Designing a nanobody against a nematode sorting nexin

The target is a nematode protein containing a sorting nexin/Vps5-like C-terminal domain, and the sequence used may cover just one domain. The site is mostly helical, with exposed leucines and aromatic rings among charged side chains.

Target sequence: MQDLLYRRLRCLANYEAANKNLERARGRNKDIQKAETEQQEACKKFEDISALAKTELKDLKKRRVLAFKKNLADLADLEIKHAKV

Starting nanobody: QVQLVESGGGLVQPGGSLRLSCAASGFTLSSYIMSWVRQAPGEGFEWVSSIFSNGRTLDGDSAKGRFTTSRDDAKNTLYLQMSNLQPEDTGVYYCATITRDSSGREELSWGQGTQVTVSS

Folding the sequences together gives this model.
Amino acid sequence: MQDLLYRRLRCLANYEAANKNLERARGRNKDIQKAETEQQEACKKFEDISALAKTELKDLKKRRVLAFKKNLADLADLEIKHAKV
Amino acid sequence: QVQLVESGGGLVQPGGSLRLSCAASGFTLSSYIMSWVRQAPGEGFEWVSSIFSNGRTLDGDSAKGRFTTSRDDAKNTLYLQMSNLQPEDTGVYYCATITRDSSGREELSWGQGTQVTVSS
């Protein structure tokens, strides 16, 4: 969980660095296309890690609900066994 | 010696507003991306918003239309203005950034957090 947060924040820092590099490239009117490509790649990496983080949170919530339902079912089954004695 | 100290949390009713503060020391806050993150009880961390060094903000889904991130460079302080708060916004709110330790390694720095509780 903290690892995904760290990776996401690091991707943001890389995206900011790419934005600054693009600004410098435009200012010197050189290497603009390379800097634009790098900025698009950094943006995509942030979007990808953000989608992964969203999916992981959704899956975690599902696992908690399923575990809770199983625990209730197991408890009910145990009570039935004791009642048949 | 980087320090981040969050404050301004509290108990509010649904629909209410709060302004969180993050006081930074040991670095110039406006030279880094600063982020707000939160953690509800028993949940993972959720990214709320970030502010770039040029002042541009980027908001997560939970923040759009309701929360505004800003900073005061003279006070070296980051803010989160929250409005129309709902029970789902309950959690501990942290400010965070990537910093360097004395060996030059990048590392996530964050404060102790401030509790926000939204309940009727």
């Amino acid at each position: 969980m903290q690892d995904l947060l760290y990776r996401r924040l690091r991707c943001l820092a890389n995206y900011e660095a790419a934005n600054k590099n693009l600004e410098r490239a435009r200012g010197r009117n050189k290497d603009i296309q390379k800097a634009e490509t790098e900025q698009q790649e950094a943006c995509k990496k942030f979007e990808d890690i953000s989608a992964l983080a969203k999916t992981e949170l959704k899956d975690l919530k599902k696992r908690r609900v399923l575990a809770f339902k199983k625990n209730l079912a197991d408890l009910a089954d145990l009570e039935i066994k004791h009642a048949k004695v | 010696q980087v320090q981040l100290v969050e404050s301004g949390g509290g108990l509010v009713q649904p629909g209410g507003s709060l302004r969180l503060s993050c006081a930074a020391s040991g670095f110039t806050l406006s030279s880094y991306i600063m982020s707000w993150v939160r953690q509800a009880p028993g949940e993972g961390f959720e990214w709320v918003s970030s502010i770039f060094s040029n002042g541009r903000t980027l908001d997560g889904d939970s923040a759009k239309g309701r929360f505004t991130t800003s900073r005061d460079d003279a006070k070296n302080t980051l803010y989160l203005q929250m409005s129309n708060l709902q029970p789902e916004d309950t959690g501990v709110y942290y400010c965070a950034t990537i910093t360097r330790d004395s060996s030059g390694r990048e590392e996530l720095s964050w404060g102790q957090g401030t509790q926000v509780t939204v309940s009727s």

Residues are numbered sequentially along each chain, without an antibody numbering scheme. All structures and binding effects here are computed, and none has been tested experimentally. Each trial makes replacements in the nanobody and is compared with the template, the best design so far.

What happens on changing phenylalanine 52 to valine and serine 53 to threonine, both in CDR2? Result: the variant is predicted to bind worse. In the template, Phe52 lies against target Tyr15 and Glu16, while Ser53 hydrogen-bonds to Glu16. The variant has no reliable pose to show which replacement matters.

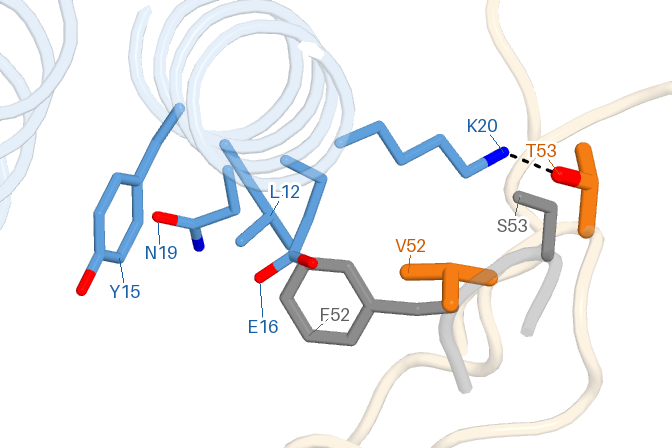
Phenylalanine 52 to valine and serine 53 to threonine near target Tyr15 and Glu16, with old side chains gray, new ones orange and target residues blue. In every panel, a dashed line is a polar contact in that particular model; the text goes by what most predictions agree on, which may be fewer bonds.

How does serine 50 to glutamine, in CDR2, fare? Result: computed binding goes up. Serine only grazes target Leu12, whereas the longer glutamine rests against it, perhaps filling spare room. Framework Trp47 also trades target Phe46 for Leu5. This becomes the template.

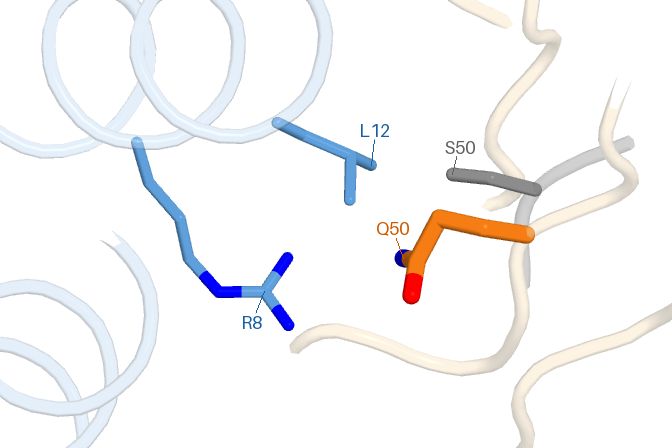
Serine 50 to glutamine beside target Arg8 and Leu12.

What about leucine 58 to proline, also in CDR2? Result: it is predicted to diminish binding greatly. Leucine makes a hydrophobic contact with target Phe46. Proline restricts the backbone, which may not suit this particular template, but no dependable pose confirms that.

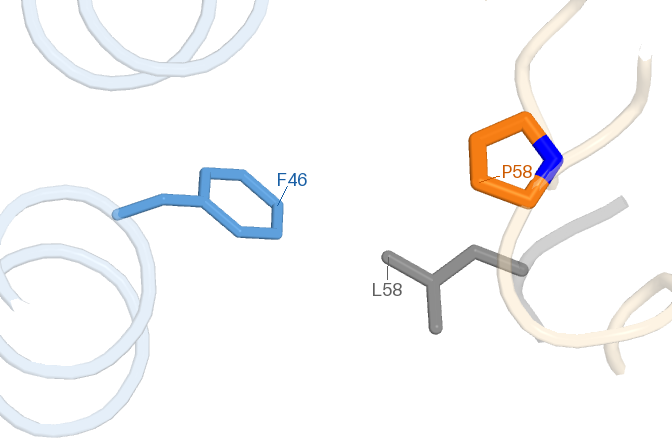
Leucine 58 to proline beside target Phe46.

What follows from serine 53 to histidine with leucine 108 to methionine, in CDR3? Result: computed binding goes down. The template's Ser53 hydrogen-bonds to target Glu16 and Lys20, and Leu108 touches target Tyr6 and Leu9. Either patch may be disturbed, as the variant cannot be placed with confidence.

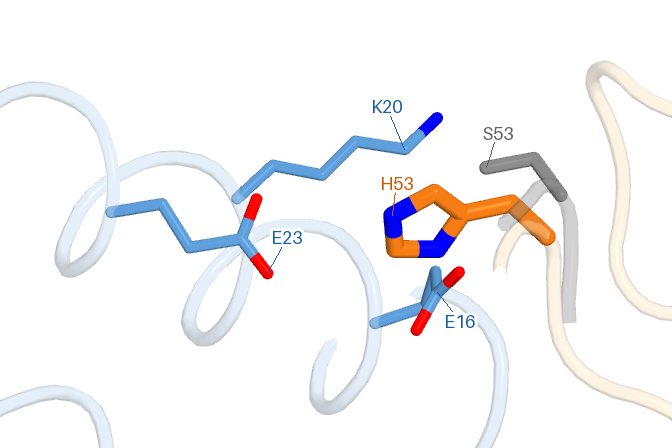
Serine 53 to histidine near target Glu16, Lys20 and Glu23.

Suppose we combine serine 31 to threonine in CDR1, phenylalanine 52 to methionine and leucine 108 to histidine? Result: this design is predicted to bind worse. Ser31 only brushes target Lys20, but Phe52 and Leu108 both cover hydrophobic target surface. Losing some of that cover is a possible cause, though the new pose is uncertain.

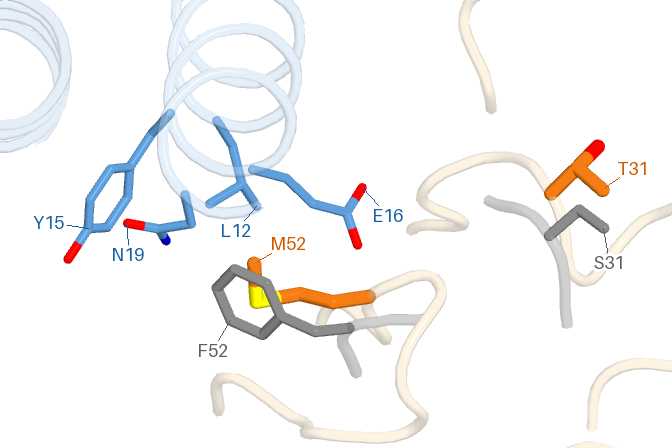
Phenylalanine 52 to methionine and serine 31 to threonine, with target Leu12, Tyr15, Glu16 and Asn19.

What do isoleucine 33 to alanine and serine 35 to threonine do in CDR1? Result: together they are predicted to boost binding. Alanine keeps the contact with target Leu12 and rests against Glu16, where isoleucine had a backbone hydrogen bond. Thr35, like serine, contacts the target only lightly.

The backbones of binder Ser31 and Gly42 gain hydrogen bonds to target Lys20 and Arg64, while binder Glu43 loses its salt bridge to Arg64. The smaller residue at 33 may let the nanobody settle differently, but neither replacement is tested alone. Both enter the template.

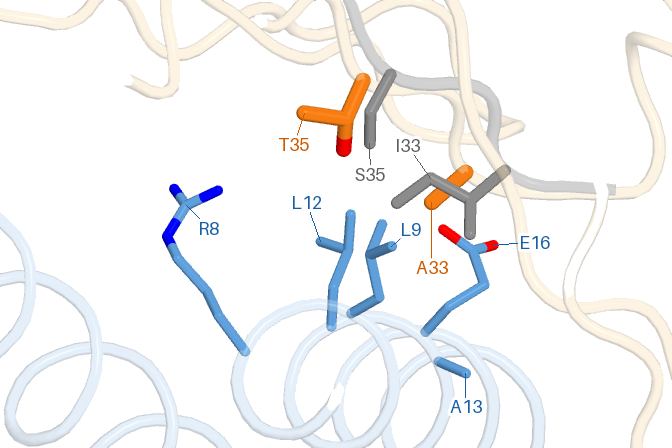
Isoleucine 33 to alanine and serine 35 to threonine near target Leu9, Leu12 and Glu16.

What if we now reverse an earlier replacement, taking glutamine 50 to serine? Result: the nanobody is predicted to bind better. Glutamine's hydrogen bond to target Arg8 and its packing with Leu12 and Phe46 go, but binder Trp47 gains contact with target Leu9, Leu12 and Phe46. The best size at 50 seems to depend on its neighbors. Serine is carried forward.

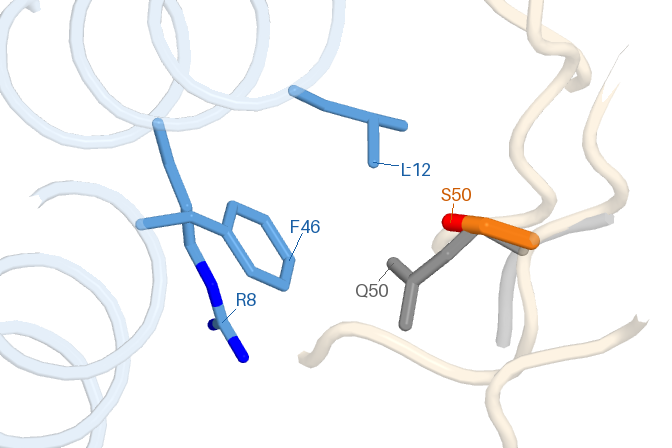
Glutamine 50 to serine near target Arg8, Leu12 and Phe46.

How does isoleucine 98 to valine, in CDR3, compare? Result: computed binding is about the same. Valine loses target Tyr6 but still meets Leu9, Arg10 and Ala13, suggesting that a shorter hydrophobic side chain suffices. The template keeps isoleucine.

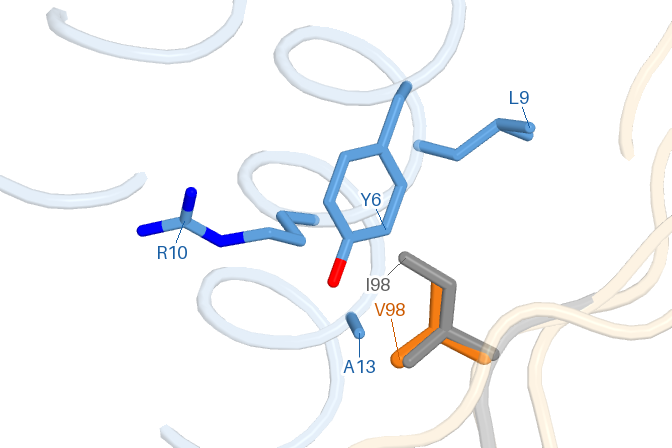
Isoleucine 98 to valine near target Tyr6, Leu9, Arg10 and Ala13.

What is the effect of serine 50 to aspartate? Result: predicted binding hardly changes. Aspartate forms a salt bridge with target Arg8 and presses against Leu12, but binder Trp47 loses target Leu9, Leu12 and Phe46. Gain and loss may cancel, and serine stays.

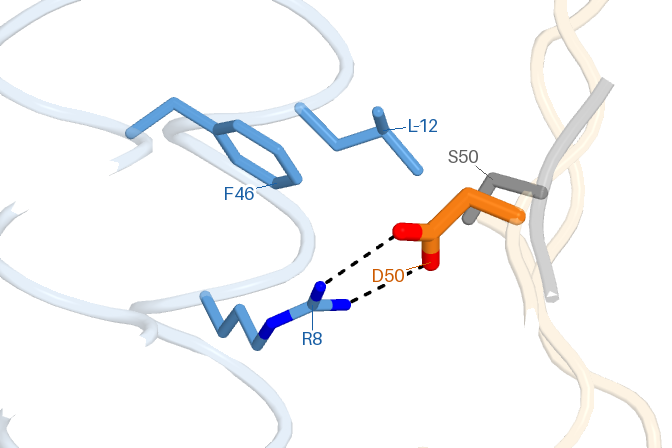
Serine 50 to aspartate near target Arg8, Leu12 and Phe46.

What about alanine 33 to lysine with glutamate 106 to valine, in CDR3? Result: computed binding goes down sharply. Ala33 sits against target Leu12 and Glu16, while Glu106 hydrogen-bonds to target Tyr6 and lies along Arg10. Lysine may crowd the former spot, and valine removes the latter's polar group, but no trustworthy pose separates these explanations.

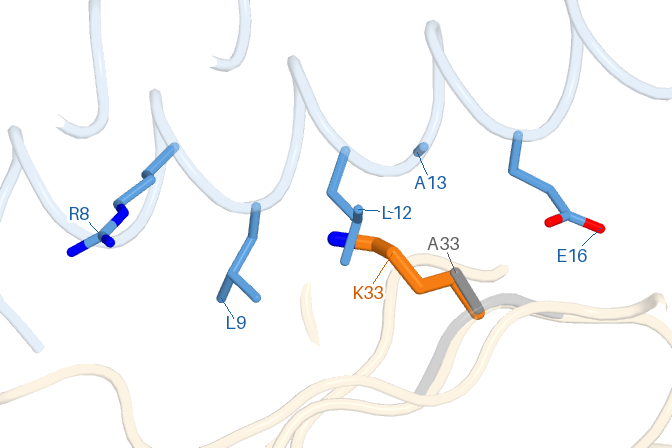
Alanine 33 to lysine, laid onto the earlier design's pose, near target Leu12 and Glu16.

How does the combination of serine 31 to threonine, phenylalanine 52 to leucine and leucine 58 to proline fare? Result: it is predicted to boost binding. Thr31 keeps the backbone bond to target Lys20, Leu52 keeps Tyr15 and Glu16 while losing Leu12, and Pro58 still meets Phe46. Binder Glu43 regains its salt bridge to target Arg64, while binder Asp61 loses one to Lys54.

These contacts do not clearly explain the gain. Proline 58 fared badly in an earlier template, so its effect apparently depends on context. All three replacements are carried forward.

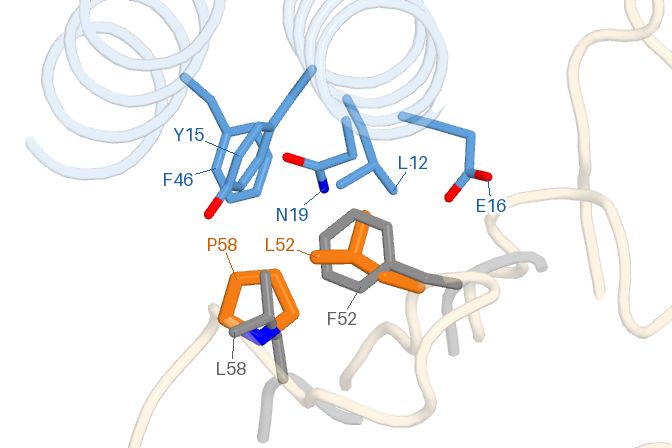
Phenylalanine 52 to leucine and leucine 58 to proline near target Tyr15, Glu16 and Phe46.

What comes of aspartate 59 to glutamate in CDR2, isoleucine 98 to arginine and glutamate 106 to leucine? Result: the variant is predicted to bind much worse. Asp59 is peripheral, but Ile98 lies against target Leu9, Arg10 and Ala13, and Glu106 forms a salt bridge with Arg10. Adding positive charge there while removing negative charge could repel the target, although no reliable pose emerges.

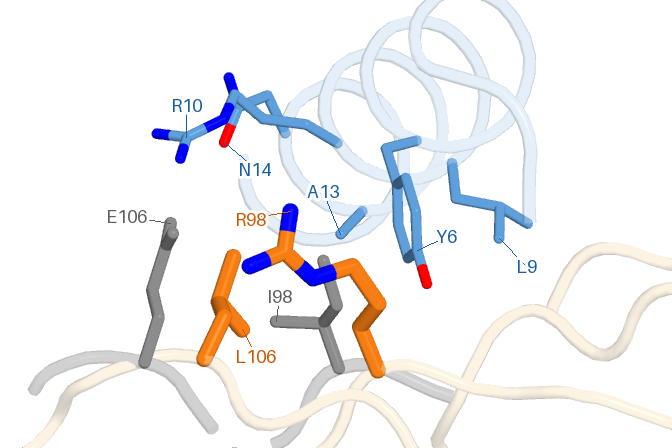
Isoleucine 98 to arginine and glutamate 106 to leucine around target Leu9, Arg10 and Ala13.

And threonine 31 to glycine? Result: computed binding stays roughly level. The hydrogen bond to target Lys20 comes from the backbone, so it survives without a side chain. The template retains threonine.

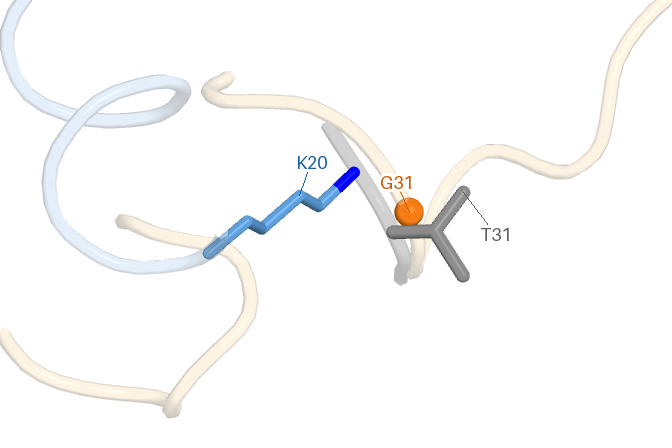
Threonine 31 to glycine beside target Lys20.

What does threonine 35 to glutamate do? Result: it is predicted to diminish binding. Glutamate keeps the contact with target Leu9 and adds a salt bridge to Arg8, but binder Trp47 shifts from target Leu9, Leu12 and Phe46 toward Ala53 and Lys54. The bridge may not repay that shift and the cost of putting a charge beside leucine.

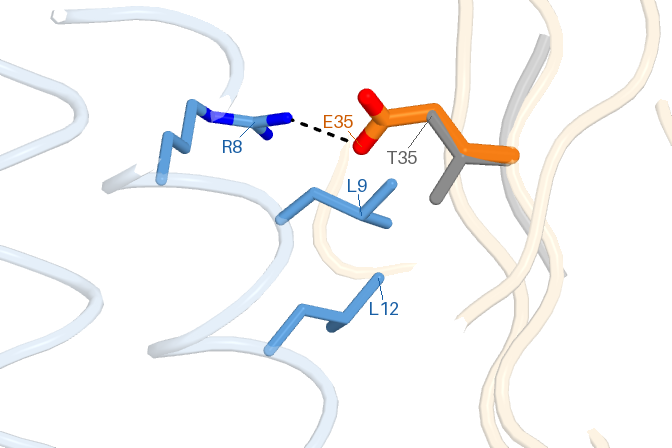
Threonine 35 to glutamate near target Arg8, Leu9 and Leu12.

What if we pair threonine 35 to isoleucine with isoleucine 98 to glutamate? Result: predicted binding goes down steeply. Ile35 still touches target Leu9. Glu98 forms a salt bridge with target Arg10 but abandons Leu9 and Ala13. That lost hydrophobic contact is a plausible cause, though Ile35 may contribute.

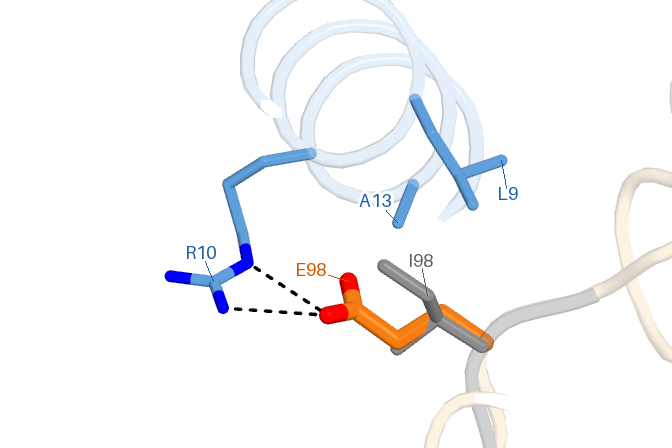
Isoleucine 98 to glutamate, with the old binder laid onto the new pose, near target Leu9, Arg10 and Ala13.

How do threonine 35 to isoleucine, serine 53 to tyrosine and proline 58 to serine work together? Result: the design is predicted to bind far worse. Ile35 again meets target Leu9. Tyr53 keeps the backbone bond to target Glu16 and reaches Lys20 and Glu23, but loses serine's side-chain bond to Glu16. Ser58 lets go of target Phe46. The new contacts apparently fail to offset the losses.

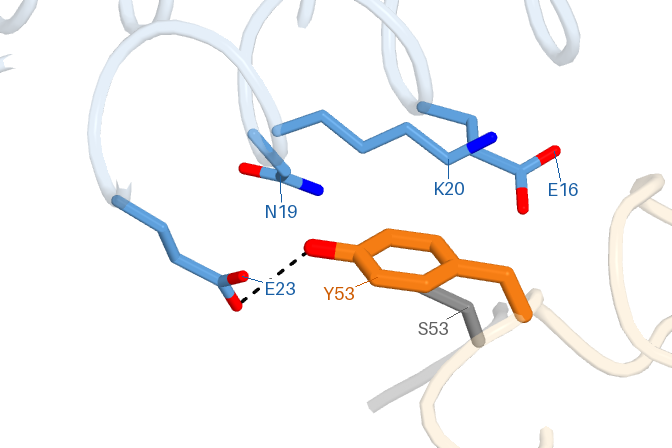
Serine 53 to tyrosine near target Glu16, Lys20 and Glu23.

What about threonine 31 to arginine, threonine 35 to glycine and isoleucine 98 to tyrosine? Result: computed binding goes down greatly. Arginine brings positive charge near target Lys20, glycine removes a side chain touching target Leu9, and tyrosine adds bulk where Ile98 meets that leucine. Any could matter, and the pose is too uncertain to tell.

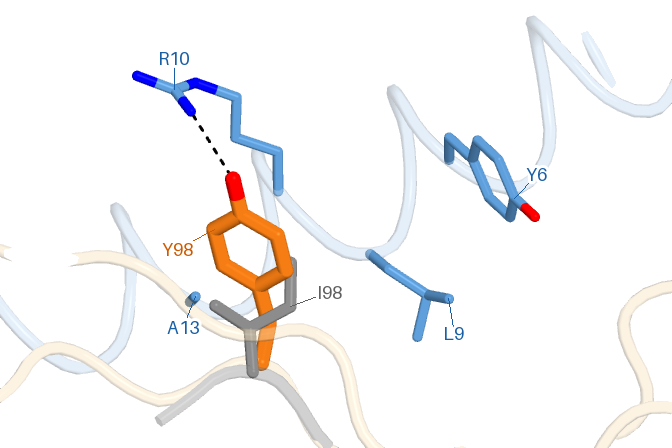
Isoleucine 98 to tyrosine near target Tyr6, Leu9, Arg10 and Ala13.

The best design overall carries Thr31, Ala33, Thr35, Leu52 and Pro58, with the original Ser50. It is predicted to bind far better than the starting nanobody, and its modeled interface is moderately confident.

Final nanobody: QVQLVESGGGLVQPGGSLRLSCAASGFTLSTYAMTWVRQAPGEGFEWVSSILSNGRTPDGDSAKGRFTTSRDDAKNTLYLQMSNLQPEDTGVYYCATITRDSSGREELSWGQGTQVTVSS

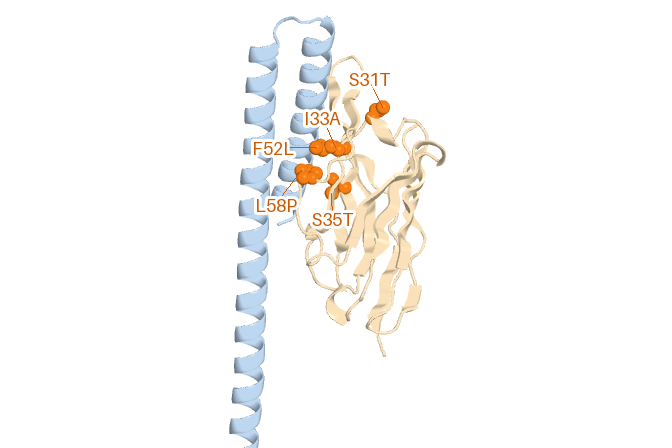
The final complex, with the target pale blue, the binder pale orange and side chains that differ from the start as orange spheres.

For this target, the predictions favor hydrophobic cover with polar contacts around it. Binder Trp47 spans target Leu5, Arg8, Leu9, Leu12 and Phe46, alongside small residues at binder positions 33, 35 and 50. Isoleucine or valine at 98 suits target Leu9 and Ala13, while binder Leu52, Pro58 and Leu108 supply nonpolar contact with target Tyr15, Phe46 and Tyr6, respectively.

The favored polar contacts join binder Ser53 to target Glu16, the backbone at binder position 31 to target Lys20, and binder Glu106 and Glu43 to target Arg10 and Arg64. The predictions argue against trading hydrophobic contact for a new salt bridge. They also caution against charge or bulk at 98, enlarging Ser53 and removing the acid at 106, although those replacements appear only in combinations.